Nanobody variants against a bacterial DUF1330 domain-containing protein

The nanobody in this series covered a helical stretch of a bacterial DUF1330 domain-containing protein, together with the neighboring strands. This surface combined nonpolar side chains, including methionines and aromatic rings, with the polar amides of asparagine and glutamine.

Target sequence: MRYKSNNLNLKKMDNQEKSTESAQVTKPAYIMVQMKVNSLEELNQRYAQFAIPILMKHGGQMIAGTPAPNVKEGEWDGNWAAVLQFPSMEAAEGWYNSEEYQPYKNLRINELQSEAGRVVIIPGM

Starting nanobody sequence: QLQLVETGGGLVKPGGSLRLSCVVSGFTSSNAVNAWVRQAPGKELEWVSSIGTISGVIYYEDSVKGRFTISTDNAKNTLYLQMSSLKPEDTAVYYCARIDLDDGWRFYWGQGTQVTVSS

Computed backbone of the complex, before any changes:
């Protein structure tokens, strides 16, 4: 039997006003998204209104997003690209693996995308 | 140009109440999520509550359920957060956020209003 390892509590970040109070300064993390969705309207109505509050609950925000990616290199015909920012790798992993997100993740993958997308987590510097 | 301006913060004793307001002005999509987010001193941002403009679906963070109420007045383009039974741990800067679902889920933020709950 496994219990969840979700560390979703907003982290007690190091006090940002004291650069000498050291501890490990938690670096931000990013999630890069490239996908092809069946309908942006359906994505907004069935996924976004529910998934965005969950994203925000885990400290995430979308810092870039577009339904019209401007492809510069490579062959890709997707219609959604985004960058999400989280306060830490733990927060990003916590969101993606959270129980509350799974139904919406599964909805997106199984019904709202026309093909497998790319969703990767990148540690910030 | 979309702007969000929060008001209504202040100093209040434990058990007290405040109502925060967020006036939205400028160009805006009708298809959005409105949210309240707070940041306590030295802490990360914490989502508090949200409401969808089309769906009307409301969510609350567990620690504020039953104490805080999110609402809107569409005629005034204003989002509210009624806070009651306030506790010292509610002390934070409260930000209004709006996520435009028709513009790539672009986040818009206000400047914040300070809420301090103290004896």
């Amino acid at each position: 039997m496994r219990y969840k390892s979700n560390n979703l509590n907003l982290k007690k970040m190091d006090n940002q006003e004291k650069s000498t109070e050291s501890a490990q300064v938690t670096k931000p993390a990013y999630i890069m998204v490239q996908m092809k969705v069946n309908s942006l309207e359906e994505l907004n109505q069935r996924y976004a209104q529910f998934a965005i509050p969950i994203l925000m609950k885990h400290g995430g925000q979308m810092i870039a997003g577009t339904p019209a990616p401007n492809v510069k290199e490579g062959e890709w015909d997707g219609n959604w690209a985004a960058v999400l920012q989280f306060p830490s790798m733990e927060a990003a992993e916590g969101w993606y693996n959270s129980e509350e997100y799974q139904p919406y993740k599964n909805l997106r993958i199984n019904e709202l995308q026309s093909e497998a997308g790319r969703v990767v987590i990148i540690p910030g510097m | 140009q979309l702007q969000l301006v929060e008001t209504g913060g202040g100093l209040v004793k434990p058990g007290g109440s405040l109502r925060l307001s967020c006036v939205v002005s400028g160009f805006t999509s009708s298809n959005a999520v409105n949210a309240w987010v707070r940041q306590a001193p030295g802490k990360e941002l914490e989502w508090v509550s949200s409401i969808g403009t089309i769906s009307g679906v409301i969510y609350y963070e567990d620690s504020v359920k039953g104490r805080f109420t999110i609402s809107t007045d569409n005629a005034k383009n204003t989002l509210y957060l009624q806070m009651s039974s306030l506790k010292p741990e509610d002390t934070a800067v409260y930000y209004c956020a709006r996520i435009d679902l028709d513009d790539g889920w672009r986040f818009y933020w206000g400047q914040g209003t300070q809420v301090t709950v103290s004896s």

Every complex was a computed model, and every binding outcome was a prediction rather than a measurement. Residues are numbered sequentially along each chain, not by an antibody convention. Each variant was made by changing the nanobody that stood as the best design so far, and was compared with it.

1. G104M replaced a CDR3 glycine that only grazed target residues M62, G65, T66, P67 and W80. The variant was disfavored by the calculation. The methionine rested against the target's T66, P67 and W80, and the nanobody shifted its position. In this background, accommodating the side chain may have cost more than its contacts returned.

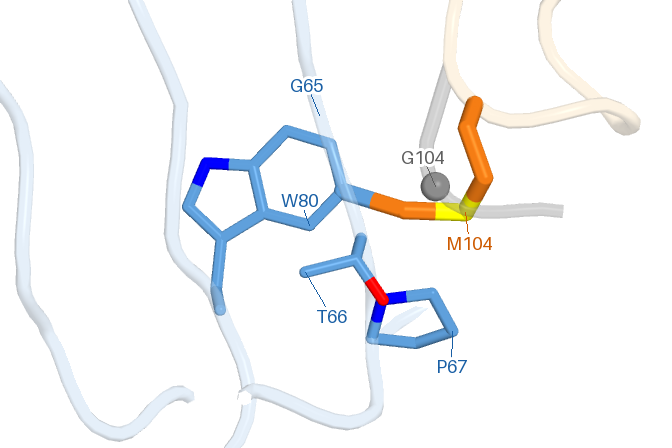
G104M is shown with the old residue in gray, the new side chain in orange, and target residues G65, T66, P67 and W80 in blue. Only one of the repeated predictions is pictured each time, with dashes for its possible hydrogen bonds; some don't hold up in repeat predictions, and the text doesn't count them.

2. L101Y changed a CDR3 leucine that lay against target N44 and Q49 and formed a backbone hydrogen bond with N44. This variant was predicted to bind far more weakly. It could not be placed reliably on the target, so its contacts were unknown. A rigid aromatic ring was probably a poor fit for the space that leucine occupied beside the helix.

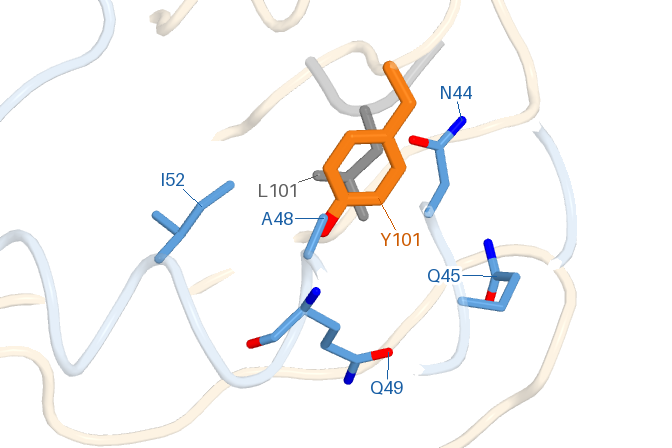
L101Y is shown beside target residues N44, A48, Q49 and I52.

3. N31M + L101Y paired the same replacement of the leucine with a change in CDR1, where N31 made only glancing contact with target N44 and Q49. The pair ranked far lower than the starting design, and no dependable complex emerged. L101Y alone had produced a similar loss, so little could be learned about N31M except that it did not compensate.

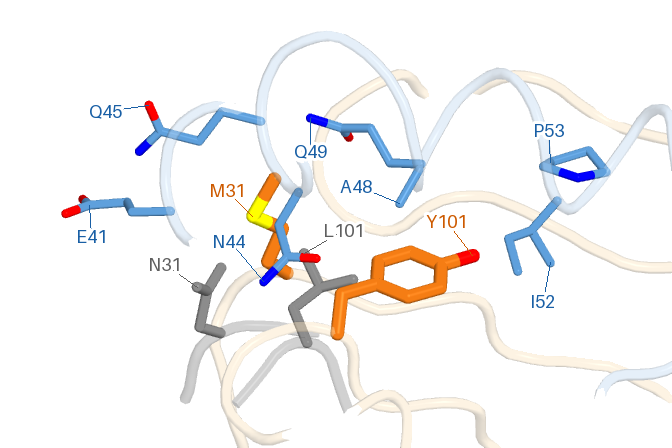
N31M + L101Y is shown with target residues including E41, N44, Q49 and P53.

4. I99F altered a CDR3 isoleucine that sat against the target's I52 and M56. The change was predicted to weaken binding greatly, and the modeling gave no trustworthy arrangement of the two chains. Both side chains are hydrophobic, which suggested that the difficulty lay in the size or shape of the phenyl ring.

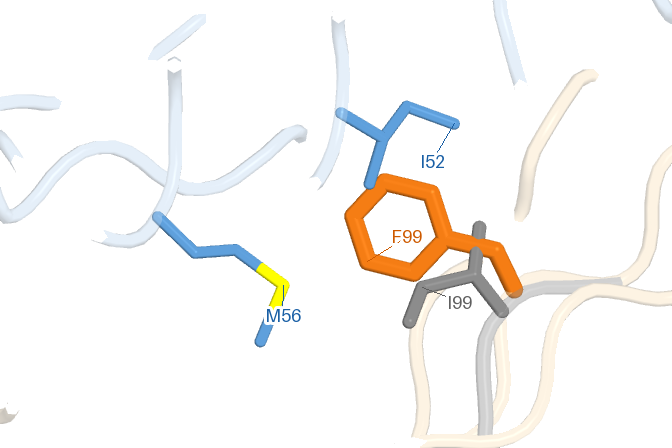
I99F is shown next to target residues I52 and M56.

5. T28I exchanged a CDR1 threonine that had no consistent contact with the target. The variant ranked about level with the starting design, which was retained. Although the nanobody moved in the model, isoleucine found no lasting partner either. The position apparently lay too far from the target for added hydrophobicity to matter.

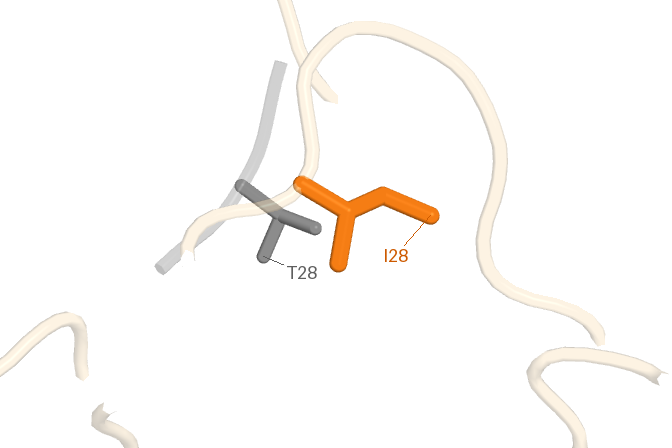
T28I is shown with no target residue near enough to be drawn.

6. S55G removed the side chain of a CDR2 serine that was hydrogen-bonded to target Q49. Predicted binding was essentially unchanged, and the change was not kept. Glycine made no persistent contact, but the nanobody repositioned and its I54 gained a backbone hydrogen bond to Q49. One bond may have stood in for the other.

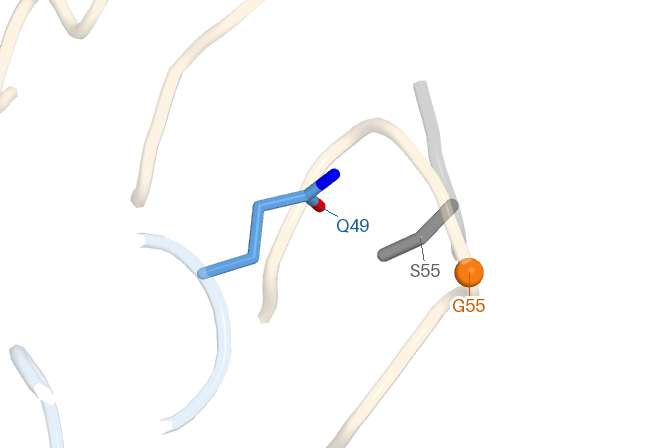
S55G is shown with target residue Q49.

7. S55Y + G104I enlarged both the serine bonded to target Q49 and the glycine that skimmed the target around T66, P67 and W80. The variant scored below the starting design. Its placement was too uncertain to reveal new contacts. Either the tyrosine ring or the β-branched isoleucine could have caused crowding, and their effects could not be separated.

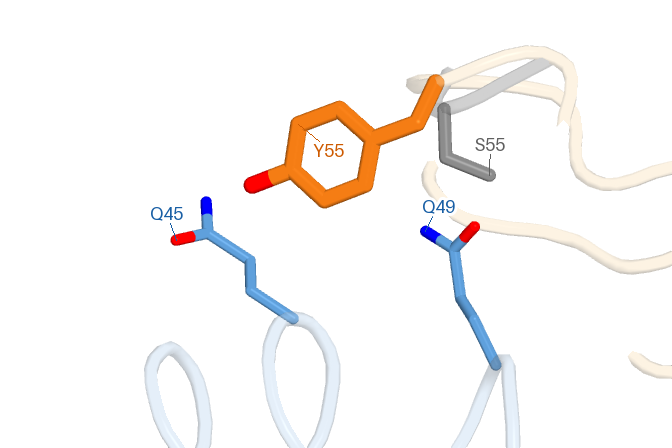
S55Y is shown near target Q45 and Q49, with the variant laid onto the earlier design's pose.

8. Y59F removed the hydroxyl from a CDR2 tyrosine that leaned on target P53. The calculation favored this variant, and it became the best design so far. Phenylalanine kept the contact with P53 as the nanobody adjusted its position. Aromatic rings pack well against proline, and a less polar ring may have suited this patch, although the contacts alone did not explain the gain.

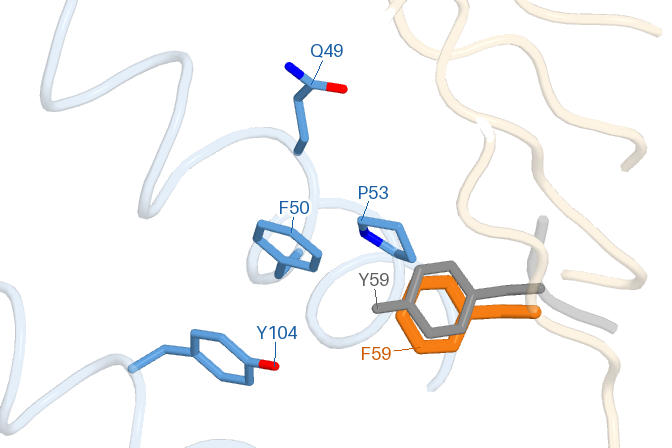
Y59F is shown with the target's Q49, F50, P53 and Y104.

9. G52S + I99V was made in the design carrying Y59F. The CDR2 glycine had lightly brushed target Q49, while the CDR3 isoleucine had contacted target I52 and M56. The variant was predicted to bind far more tightly, and both changes were carried forward. The new serine lay against Q49 and hydrogen-bonded to it, whereas valine retained only the contact with target I52. In the shifted complex, nanobody I54 gained packing against Q49 and nanobody L101 lost it. The hydroxyl probably supplied a useful partner for the glutamine amide, and the smaller valine may have eased the fit, but neither change was tested alone.

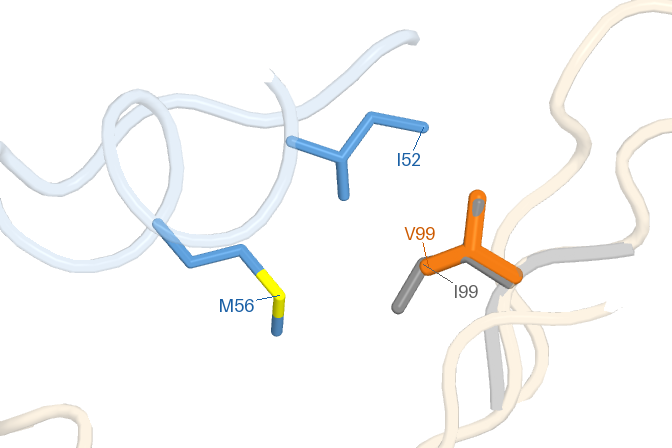
I99V is shown beside target residues I52 and M56.

10. G104M was next made in the G52S + Y59F + I99V design, where the glycine had only marginal contact with target M62, G65, T66 and W80. The variant ranked higher and became the best design so far. Methionine spread across target G65, T66, P67 and W80. Nanobody D102 gained a hydrogen bond to target N44 as nanobody L101 and W105 lost theirs, and W105 traded contact with target L43 for target L55. The same change had been disfavored in variant 1, despite similar methionine contacts. The intervening changes had presumably seated the nanobody so that a long, flexible side chain could use this patch.

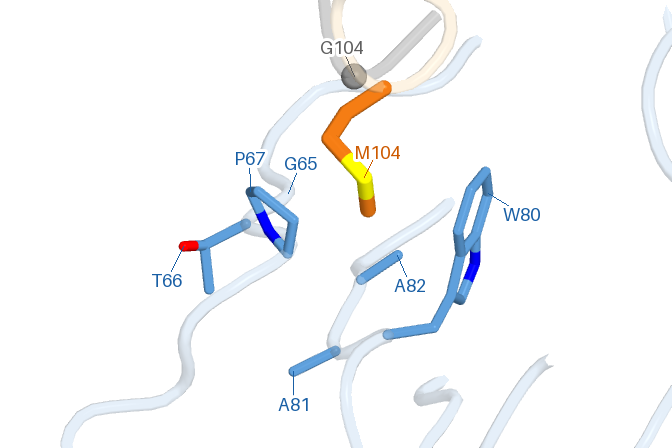
G104M is shown among target residues G65, T66, P67, W80, A81 and A82.

11. L101Q put an amide in place of the leucine, which now contacted target N44, A48 and Q49. The calculation strongly disfavored the change and yielded no reliable binding geometry. Glutamine is close to leucine in size but much more polar. Together with L101Y, this suggested that the site needed both the shape and the nonpolar surface of leucine, even with two target amides nearby.

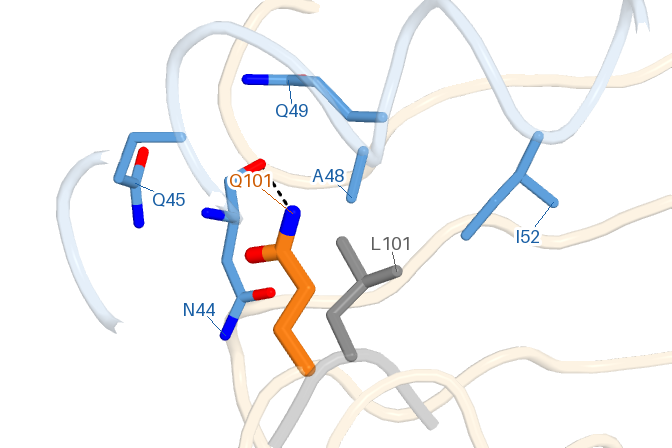
L101Q is shown with target residues N44, Q45, A48, Q49 and I52.

12. V33M + I54V changed a CDR1 valine that touched target Q49 and I52 and a CDR2 isoleucine that touched target N44 and Q49. The variant scored far below the best design so far. Methionine kept Q49 but reached target P53 instead of I52, and the new valine made no stable contact. Nanobody S52 lost its packing against Q49, and nanobody L101 lost its packing against target A48. Hydrogen bonding to N44 passed from nanobody D102 back to L101 and W105. Lengthening one side chain while shortening the other probably loosened the fit around Q49, though the share of each was unknown.

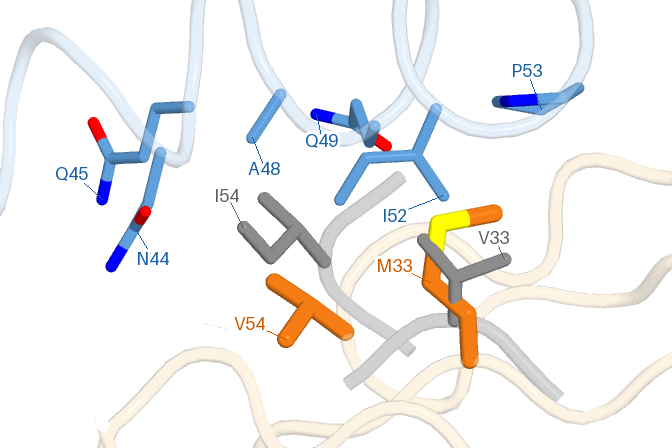
V33M + I54V is shown with target residues including N44, A48, Q49, I52 and P53.

13. A97I + L101Y enlarged two CDR3 residues, an alanine that scarcely reached target M56 and the leucine lying against target N44, A48 and Q49. Much weaker binding was predicted, and the nanobody's position could not be established with confidence. The result matched the other variants containing L101Y, so the tyrosine was a likely cause and the effect of A97I remained unresolved.

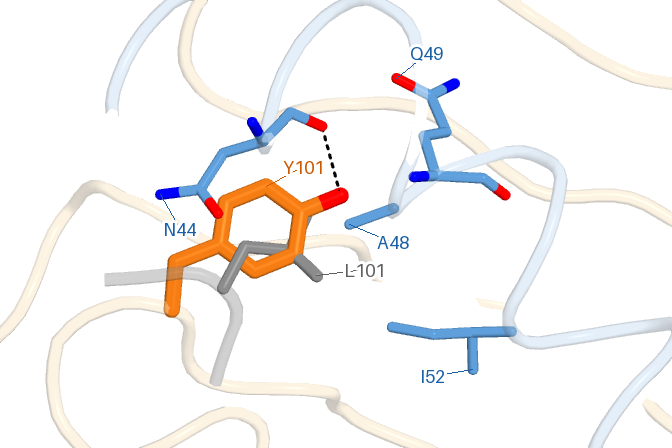
L101Y is shown near target residues N44, A48, Q49 and I52.

14. V33Q + M104T introduced polar side chains in place of the valine on target Q49 and I52 and the methionine on target G65, T66, P67 and W80. This combination ranked far lower, with no credible model of the complex. Nonpolar packing may have been lost at either site or at both, since glutamine is more polar than valine and threonine lacks the reach of methionine.

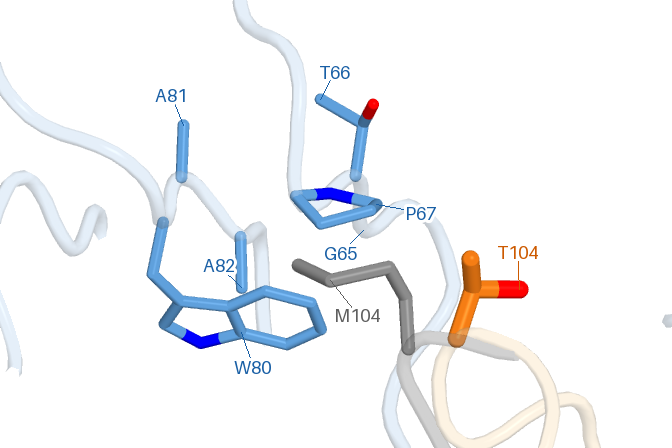
M104T is shown with target residues including G65, T66, P67 and W80.

15. F107E placed a charged residue where a CDR3 phenylalanine had covered target M56, Q61 and M62. The variant scored about the same as the best design so far and was not adopted. Glutamate lay against Q61 and hydrogen-bonded to it, and nanobody M104 gained contact with M62. Meanwhile, nanobody W109 lost its hydrogen bond and packing with Q61, and nanobody L101 lost contact with target A48. The gains and losses appeared to cancel.

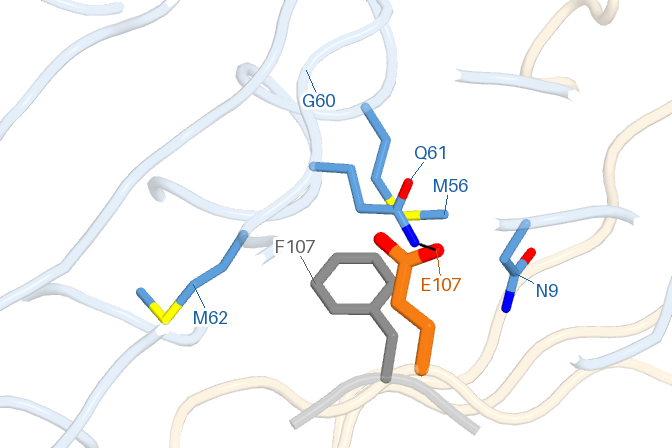
F107E is shown beside target residues M56, G60, Q61 and M62.

16. S50G trimmed a CDR2 serine that was only just in contact with target P53. The change was predicted to weaken binding. Glycine had no regular partner on the target. Nanobody V33 gained contact with P53, nanobody L101 gained a backbone hydrogen bond to target N44 but left target A48, and nanobody W109 lost packing against target Q61. These mixed changes gave no clear explanation, though the flexibility of glycine may have left CDR2 less well supported.

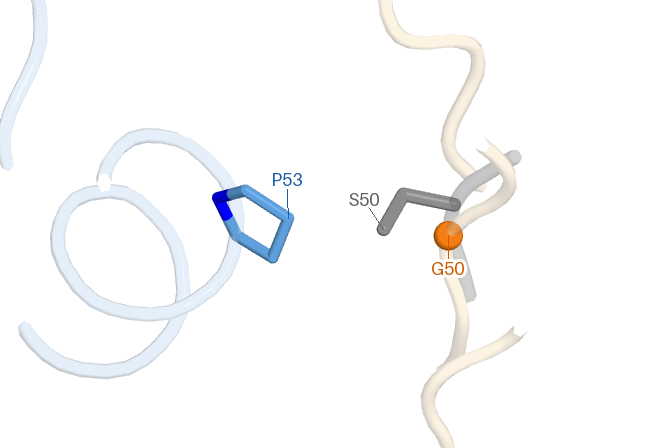
S50G is shown with target residue P53.

The best design overall was variant 10, which carried G52S + Y59F + I99V + G104M. It ranked far higher than the starting design, and its interface was predicted with confidence.

Final nanobody sequence: QLQLVETGGGLVKPGGSLRLSCVVSGFTSSNAVNAWVRQAPGKELEWVSSISTISGVIFYEDSVKGRFTISTDNAKNTLYLQMSSLKPEDTAVYYCARVDLDDMWRFYWGQGTQVTVSS

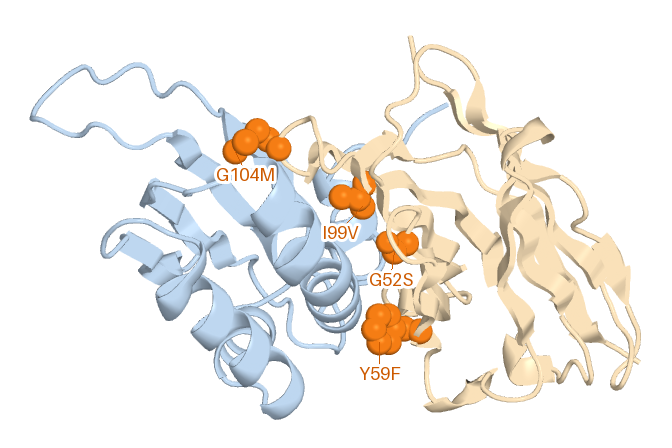
The whole final complex is shown with the target in pale blue, the nanobody in pale orange, and the side chains that differ from the start as orange spheres.

The predictions favored a binder that surrounded target Q49 with small hydrogen-bonding residues and covered the helix with closely fitted nonpolar ones. Nanobody S52 and S55 supplied the hydrogen bonds, although the side chain of S55 was dispensable in the starting design. The aliphatic nanobody residues V33, I54, V99 and L101 together covered target N44, A48, Q49 and I52, and nanobody D102 bonded to N44. The large predicted gain from serine at position 52 and valine at 99 belonged to the pair. At nanobody position 59, over target F50 and P53, phenylalanine was preferred to tyrosine.

Toward the strands, nanobody W105, which was never varied, spanned a broad patch that included target Y47, I52, M62 and W80. Methionine at nanobody position 104 was favored against target T66, P67 and W80, but only once the other three changes were present. Nanobody position 107 accepted either phenylalanine or glutamate beside target Q61.

The predictions argued against an aromatic ring at nanobody position 99, tyrosine or glutamine at 101, and glycine at 50. They also disfavored the paired changes that lengthened nanobody V33 while shortening I54 or M104. Where CDR3 met the helix at positions 99 and 101, they favored compact aliphatic side chains over added bulk.